The surface this nanobody covers is a patch of helix, strand and loop on its target, a bacterial addiction module antitoxin. Every structure and every effect on binding described here is computed, not measured in a laboratory.

Target sequence: MPYDLRVDRQVIKDVGHLDPKIFRQVVTRILELGQNPRPHDSEELKAYRDPKVPGRKGFRADQGEYRVLYTVDEARKVVIVFRVAHRHEVYRVT

Starting nanobody: QVQLVETGGGLVQPGGSLRLSCTASGFSFDFGILTWYRQAPGKQRELVAVIYSGGDVSNYTDSVRGRFTISRDNTKNMVYLQMNSLKPEDTAVYYCNVGSSRSWGQGTQVTVSS

Folding the sequences together gives this model.
Amino acid sequence: MPYDLRVDRQVIKDVGHLDPKIFRQVVTRILELGQNPRPHDSEELKAYRDPKVPGRKGFRADQGEYRVLYTVDEARKVVIVFRVAHRHEVYRVT
Amino acid sequence: QVQLVETGGGLVQPGGSLRLSCTASGFSFDFGILTWYRQAPGKQRELVAVIYSGGDVSNYTDSVRGRFTISRDNTKNMVYLQMNSLKPEDTAVYYCNVGSSRSWGQGTQVTVSS
């Protein structure tokens, strides 16, 4: 079930400084989420609090040491990628 | 929804140049990521270049770095790929994509041969 893929402007900032190989890998991973938003290695973000829609669940999909953070709107078939972060970074609500 | 039209391909000699253009049409163009892919005969489609719609950040697969330049003109909904110093290995059908689009255009053939 393909989804409409949206990428938040913050993601542009998040990936703009990545090493070129990692950048390519992360971008490819992001595009794949539009085809399958729940790959078997995706994981729900239990502490995630959506600022726009209370109760909306967040997810992550890993690419090497980086995490692609996203939400899924099943009713509209939309995937929204809102952050890319190194696994050791603090993300959301800084 | 999104329709993609690639143009500018052709037959060139090694060392030559081509400029590819991609017109994206549809109602929601602001996807944040604009891309070029290519597919050589018998190979899977591969990412060639990316650029962000909101900035000057671009990147390339290693085999084209320094030879290819991706660019965009958001006022015209156009994405470009300037290809210099072309090699026979660059022979492929080239496709653009605009972030969330699952649709592909027909592509534009680039053939580099003597």

Numbering runs sequentially along each chain, without an antibody scheme. Substitutions are always in the binder, and each candidate is made from and compared with the parent, the best design up to that point.

Q: G32, in CDR1, has no steady target contact. Might the G32P candidate be expected to bind more poorly?

A: Yes, poorer binding is expected. The candidate cannot be placed reliably on the target. Proline may restrict the loop, but no contact explains the loss.

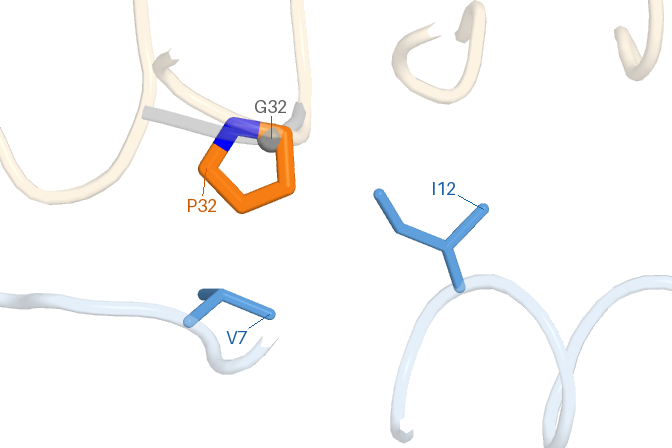
G32P is overlaid on the parent's pose near target V7 and I12, with the old side chain gray, the new one orange and target residues blue. Throughout, dashed lines are the polar contacts of just the one model drawn; a bond that most other predictions lack is treated as absent in the text.

Q: S100, in CDR3, rests against target L5. Should S100N bind worse than the parent?

A: Yes, it is predicted to be worse, and its position is uncertain. Asparagine may be too bulky here.

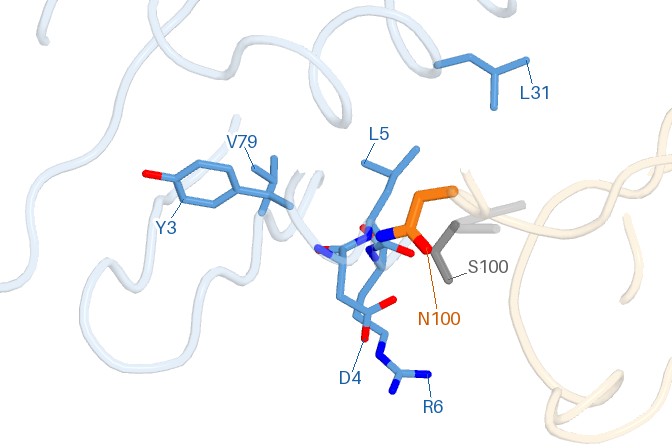
S100N is overlaid on the parent's pose near target D4, L5 and R6.

Q: G99, also in CDR3, grazes target L31. What does G99I do to predicted binding?

A: It weakens it, and no dependable arrangement emerges. A branched side chain may crowd a spot that suits glycine.

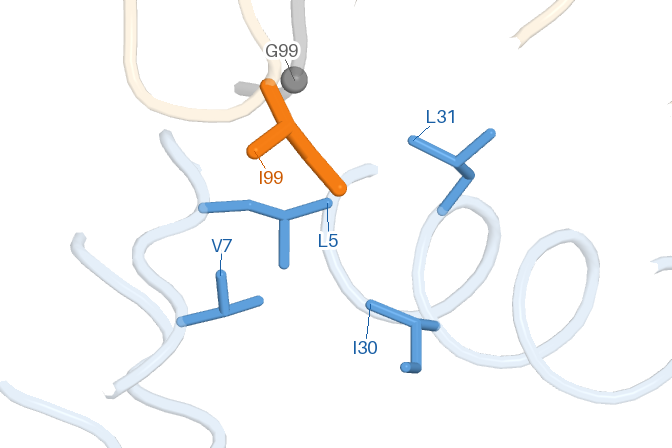
G99I is shown with target L5, V7, I30 and L31.

Q: Binder F31 brushes target L5, R6 and V7, while V50 in CDR2 leans on target F23. Might F31Q with V50R be expected to bind more poorly?

A: Yes, poorer binding is expected, with no trustworthy placement. Both substitutions make a hydrophobic side chain polar, and either could be responsible.

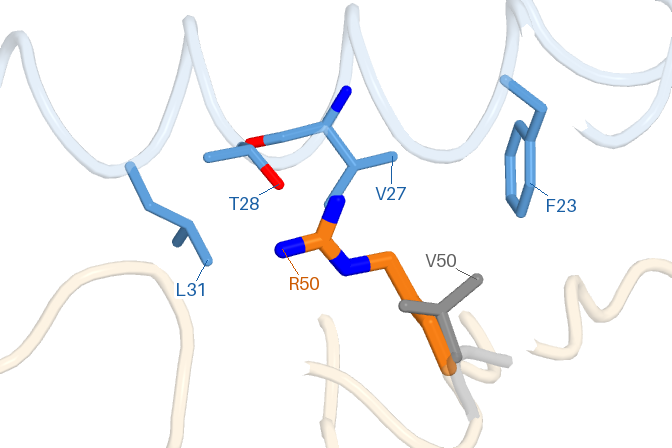
V50R is overlaid on the parent's pose near target F23, V27 and L31.

Q: I33 sits against target V7, and G54 has no steady partner. Should I33Y with G54I bind worse than the parent?

A: Yes, worse by prediction, and the fit is unresolved. Both add bulk, so crowding is plausible at either site.

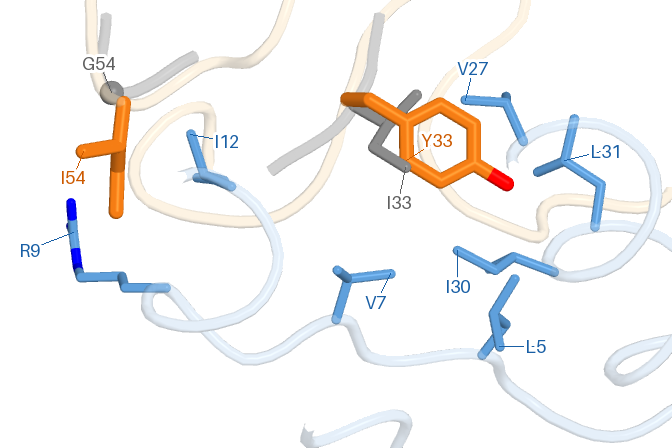
I33Y and G54I are overlaid on the parent's pose near target V7, I12 and I30.

Q: S28, in CDR1, makes no lasting target contact. What does S28E do to predicted binding?

A: Nothing notable; it holds steady. The placement is doubtful, though, so this says little about charge here.

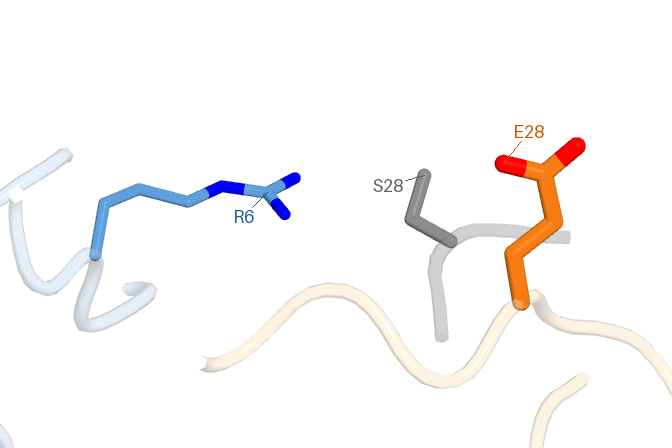
S28E is overlaid on the parent's pose near target R6.

Q: Y52 skims target I12, and R102 lies against target Q35. Might Y52L with R102K be expected to bind more poorly?

A: No; it should bind better, and it becomes the parent. The binder shifts: L52 settles against target I12, K102 meets target P2, and binder V57 gains target F23. Leucine may fit this hydrophobic face better, but this candidate cannot separate the substitutions.

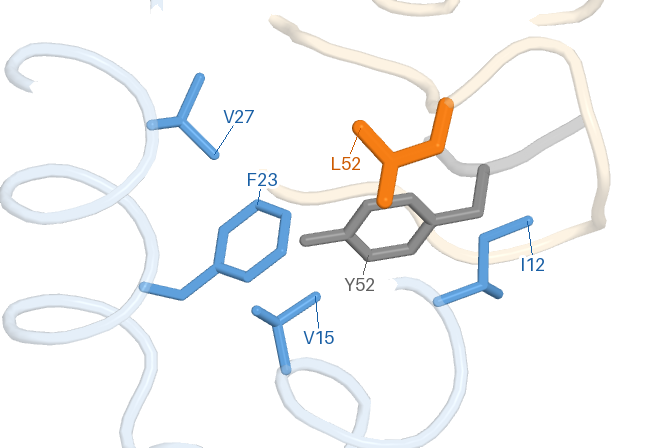
Y52L is shown with target I12, V15, F23 and V27.

Q: V57, in CDR2, contacts target I12, G16 and F23. In deciding what to keep, should we expect V57Y to bind worse?

A: No, about the same, so valine stays. Tyrosine retains I12 and G16 but not F23, and its ring apparently adds nothing overall.

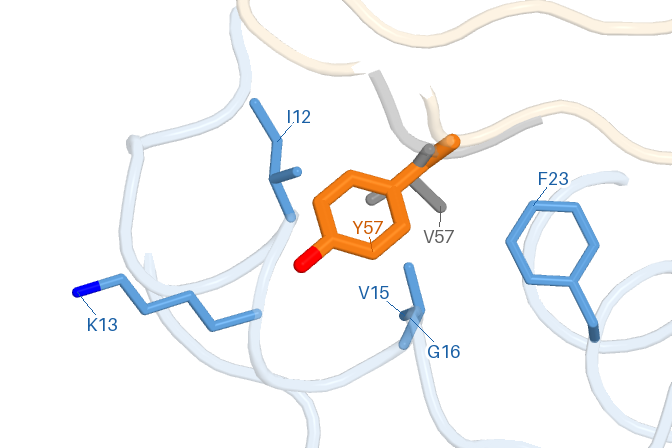
V57Y is shown with target I12, G16 and F23.

Q: L52 rests on target I12. What does L52I do to predicted binding?

A: Nothing notable, and leucine stays. Isoleucine touches target I12 and F23, suggesting that either aliphatic shape of this size serves.

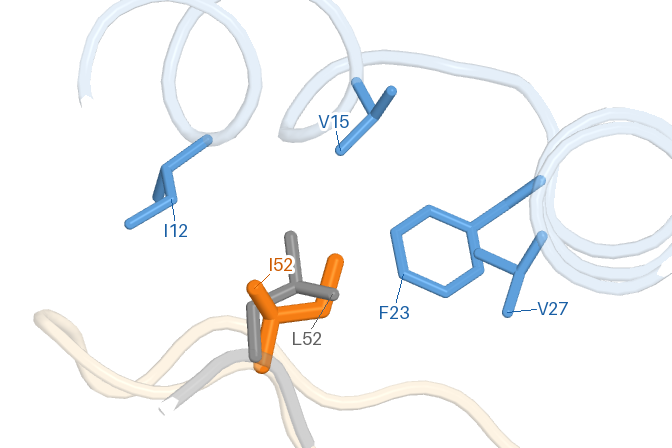
L52I is shown with target I12, V15 and F23.

Q: L52 lies against target I12, which G54 just reaches. Might L52V with G54I be expected to bind more poorly?

A: Yes, poorer binding is expected, and the complex is ill defined. Valine may be too short, or isoleucine too large; G54I is never tested alone.

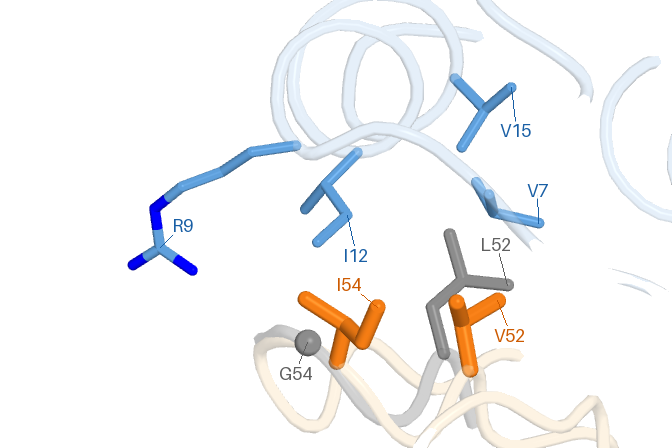
L52V and G54I are shown with target V7, R9, I12 and V15.

Q: Back to V57, against target I12, G16 and F23. Should V57R bind worse than the parent?

A: No, it is predicted to bind far better, and it becomes the parent. Arginine stays against target G16 and F23 and hydrogen-bonds to the backbone of V15, G16 and L18. Carbonyls at a helix end often lack partners, and the long side chain probably delivers its donors to them.

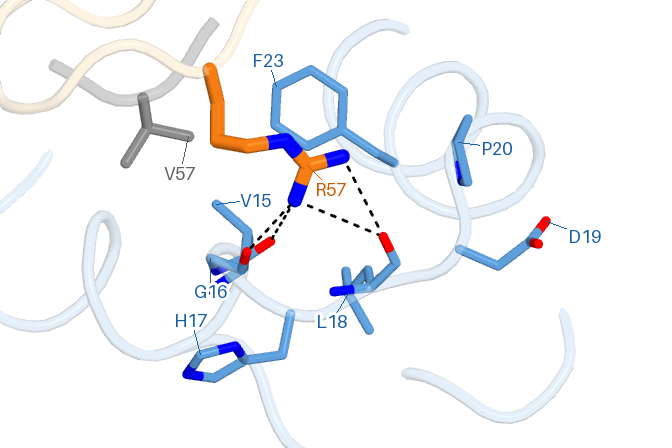
V57R is shown with target V15, G16, L18 and F23.

Q: G32 now grazes target V7, and R57 bonds to the target backbone at V15, G16 and L18. What does G32P with R57V do to predicted binding?

A: It weakens it greatly. P32 meets target R6 and V7, but V57 keeps only F23. Binder I33 also loses target I30, and N59 loses target R24. Giving up arginine could alone explain the drop, so proline's share is unclear.

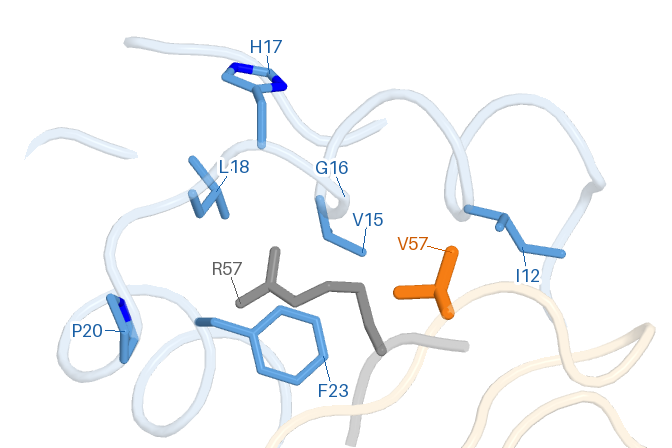
R57V is shown with target V15, G16, L18 and F23.

Q: R57 holds that backbone while lying along target G16 and F23. Might R57S be expected to bind more poorly?

A: Yes, poorer binding is expected. Only the F23 contact remains. Serine can donate a hydrogen bond but is presumably too short to reach.

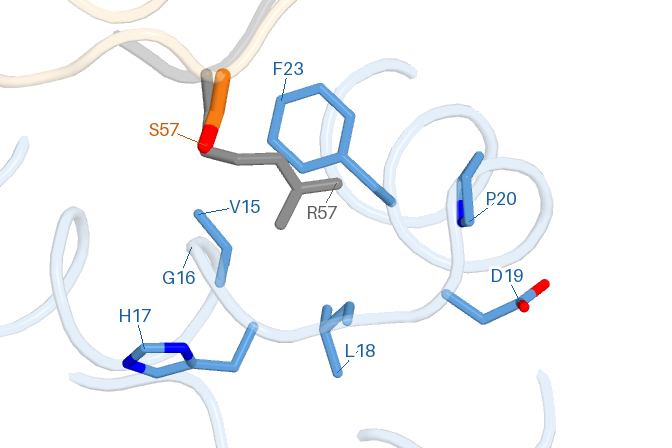
R57S is shown with target V15, G16, L18 and F23.

Q: I33 nestles among target V7, V27, I30 and L31, and S58 brushes target F23. Should I33M with S58L bind worse than the parent?

A: Yes, far worse by prediction. M33 loses V27, and L58 still only brushes F23. Flexible methionine may fill the hollow less well, though S58L could also contribute.

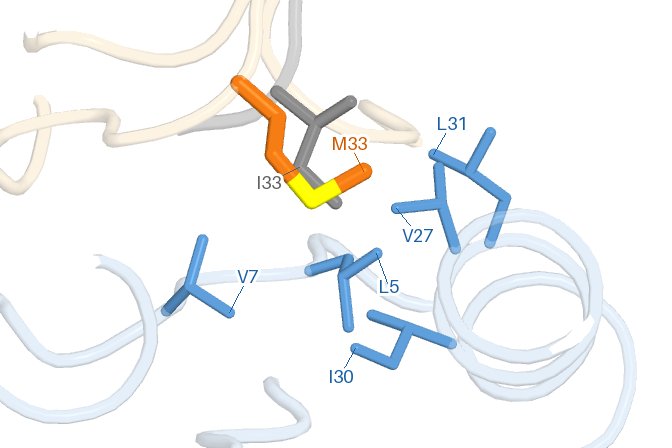
I33M is shown with target V7, V27, I30 and L31.

Q: R57 donates hydrogen bonds to target V15, G16 and L18. What does R57P do to predicted binding?

A: It weakens it. Proline touches target F23 but has no donor, which likely accounts for the loss.

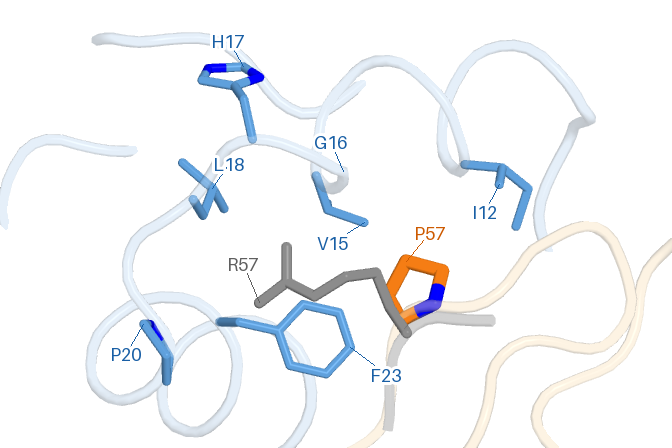
R57P is shown with target V15, G16, L18 and F23.

Q: S53, in CDR2, has no steady target contact. Might S53G be expected to bind more poorly?

A: No; it should bind better, and it becomes the parent. Glycine has no steady contact either, yet in CDR3, S101 and K102 gain hydrogen bonds to the backbone of target G34 and K77, respectively. Extra loop freedom may let the binder settle, but the link is indirect.

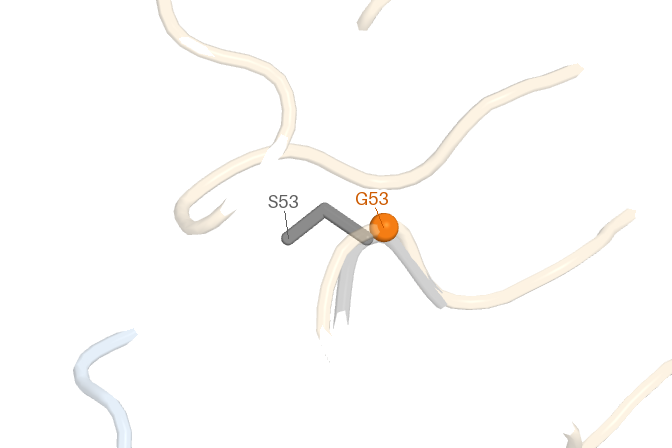
S53G is shown, with no target residue close enough to draw.

Q: L52 sits against target I12 and F23. Should L52Y, restoring the starting residue, bind worse than the parent?

A: Yes, it is predicted to be far worse, with no reliable placement. The ring is probably too large, which supports a role for leucine in the earlier paired gain.

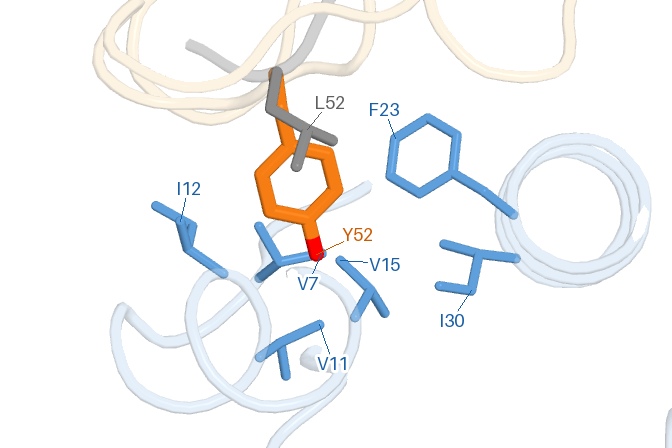
L52Y is shown with target I12, V15 and F23.

Q: R57 bonds to target V15, G16 and L18, and G99 pairs backbone to backbone with target L5. What does R57N with G99N do to predicted binding?

A: It weakens it. N57 still touches target F23 but bonds only to G16, while N99 bonds to the L5 backbone. The binder shifts: its S100 gains target L31 and Q35, its F31 loses target R6 and V7, and its T35 loses target L31. Shorter reach at 57 or added bulk at 99 could be to blame.

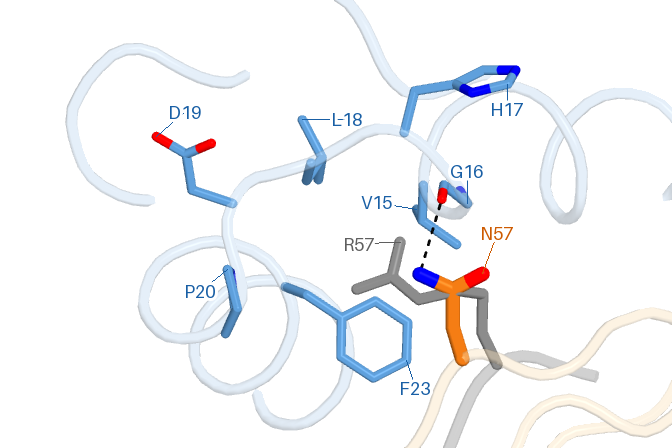
R57N is shown with target V15, G16, L18 and F23.

Q: V50 lies against target V27, and S100 hydrogen-bonds to target D4. Might V50T with S100G be expected to bind more poorly?

A: Yes, far poorer binding is expected. T50 keeps V27, but G100 loses the D4 bond and only skims target Y3, L5 and L31. Binder S101 also lets go of target P2 and Y3. A loosened CDR3 is plausible, though threonine's hydroxyl beside a hydrophobic residue may cost something too.

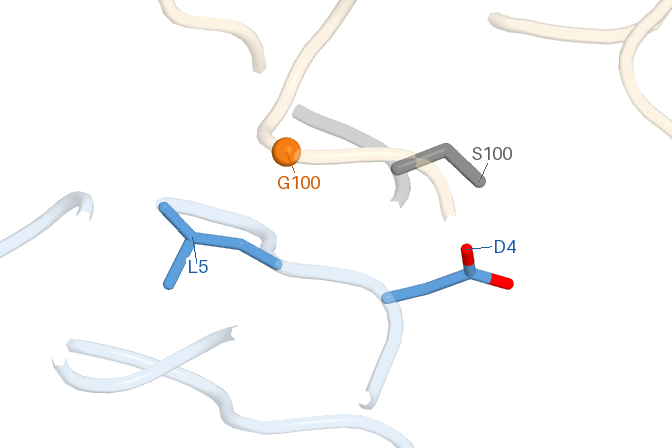
S100G is shown with target D4 and L5.

The best design overall carries Y52L, S53G, V57R and R102K. It is predicted to bind far better than the start, and its interface is modelled with confidence.

Final nanobody: QVQLVETGGGLVQPGGSLRLSCTASGFSFDFGILTWYRQAPGKQRELVAVILGGGDRSNYTDSVRGRFTISRDNTKNMVYLQMNSLKPEDTAVYYCNVGSSKSWGQGTQVTVSS

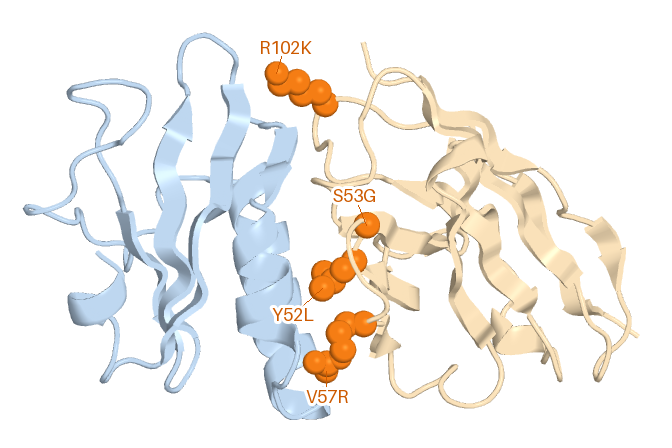
The whole final complex is shown, with the target pale blue, the binder pale orange and side chains that differ from the start as orange spheres.

So what does this target want? On its hydrophobic face, the predictions favor aliphatic side chains of moderate size: leucine or isoleucine at binder position 52 against target I12 and F23, with I33 among target V7, V27, I30 and L31, and V50 on target V27. At binder position 57 they favor arginine, long enough to bond to the target backbone at V15, G16 and L18, and at 53 they favor glycine.

Along the target's first strand, the modelled interface relies on backbone pairing of binder F31, G99 and S101 with target V7, L5 and Y3, respectively. Target D4 takes a hydrogen bond from S100 and a salt bridge from K102, while target R24 forms a salt bridge with framework D62.

The predictions argue against tyrosine at binder position 52 and against short or donor-free side chains at 57. With less certainty, they also discourage proline at 32, bulk at 54 and 99, and replacing I33, V50 or S100.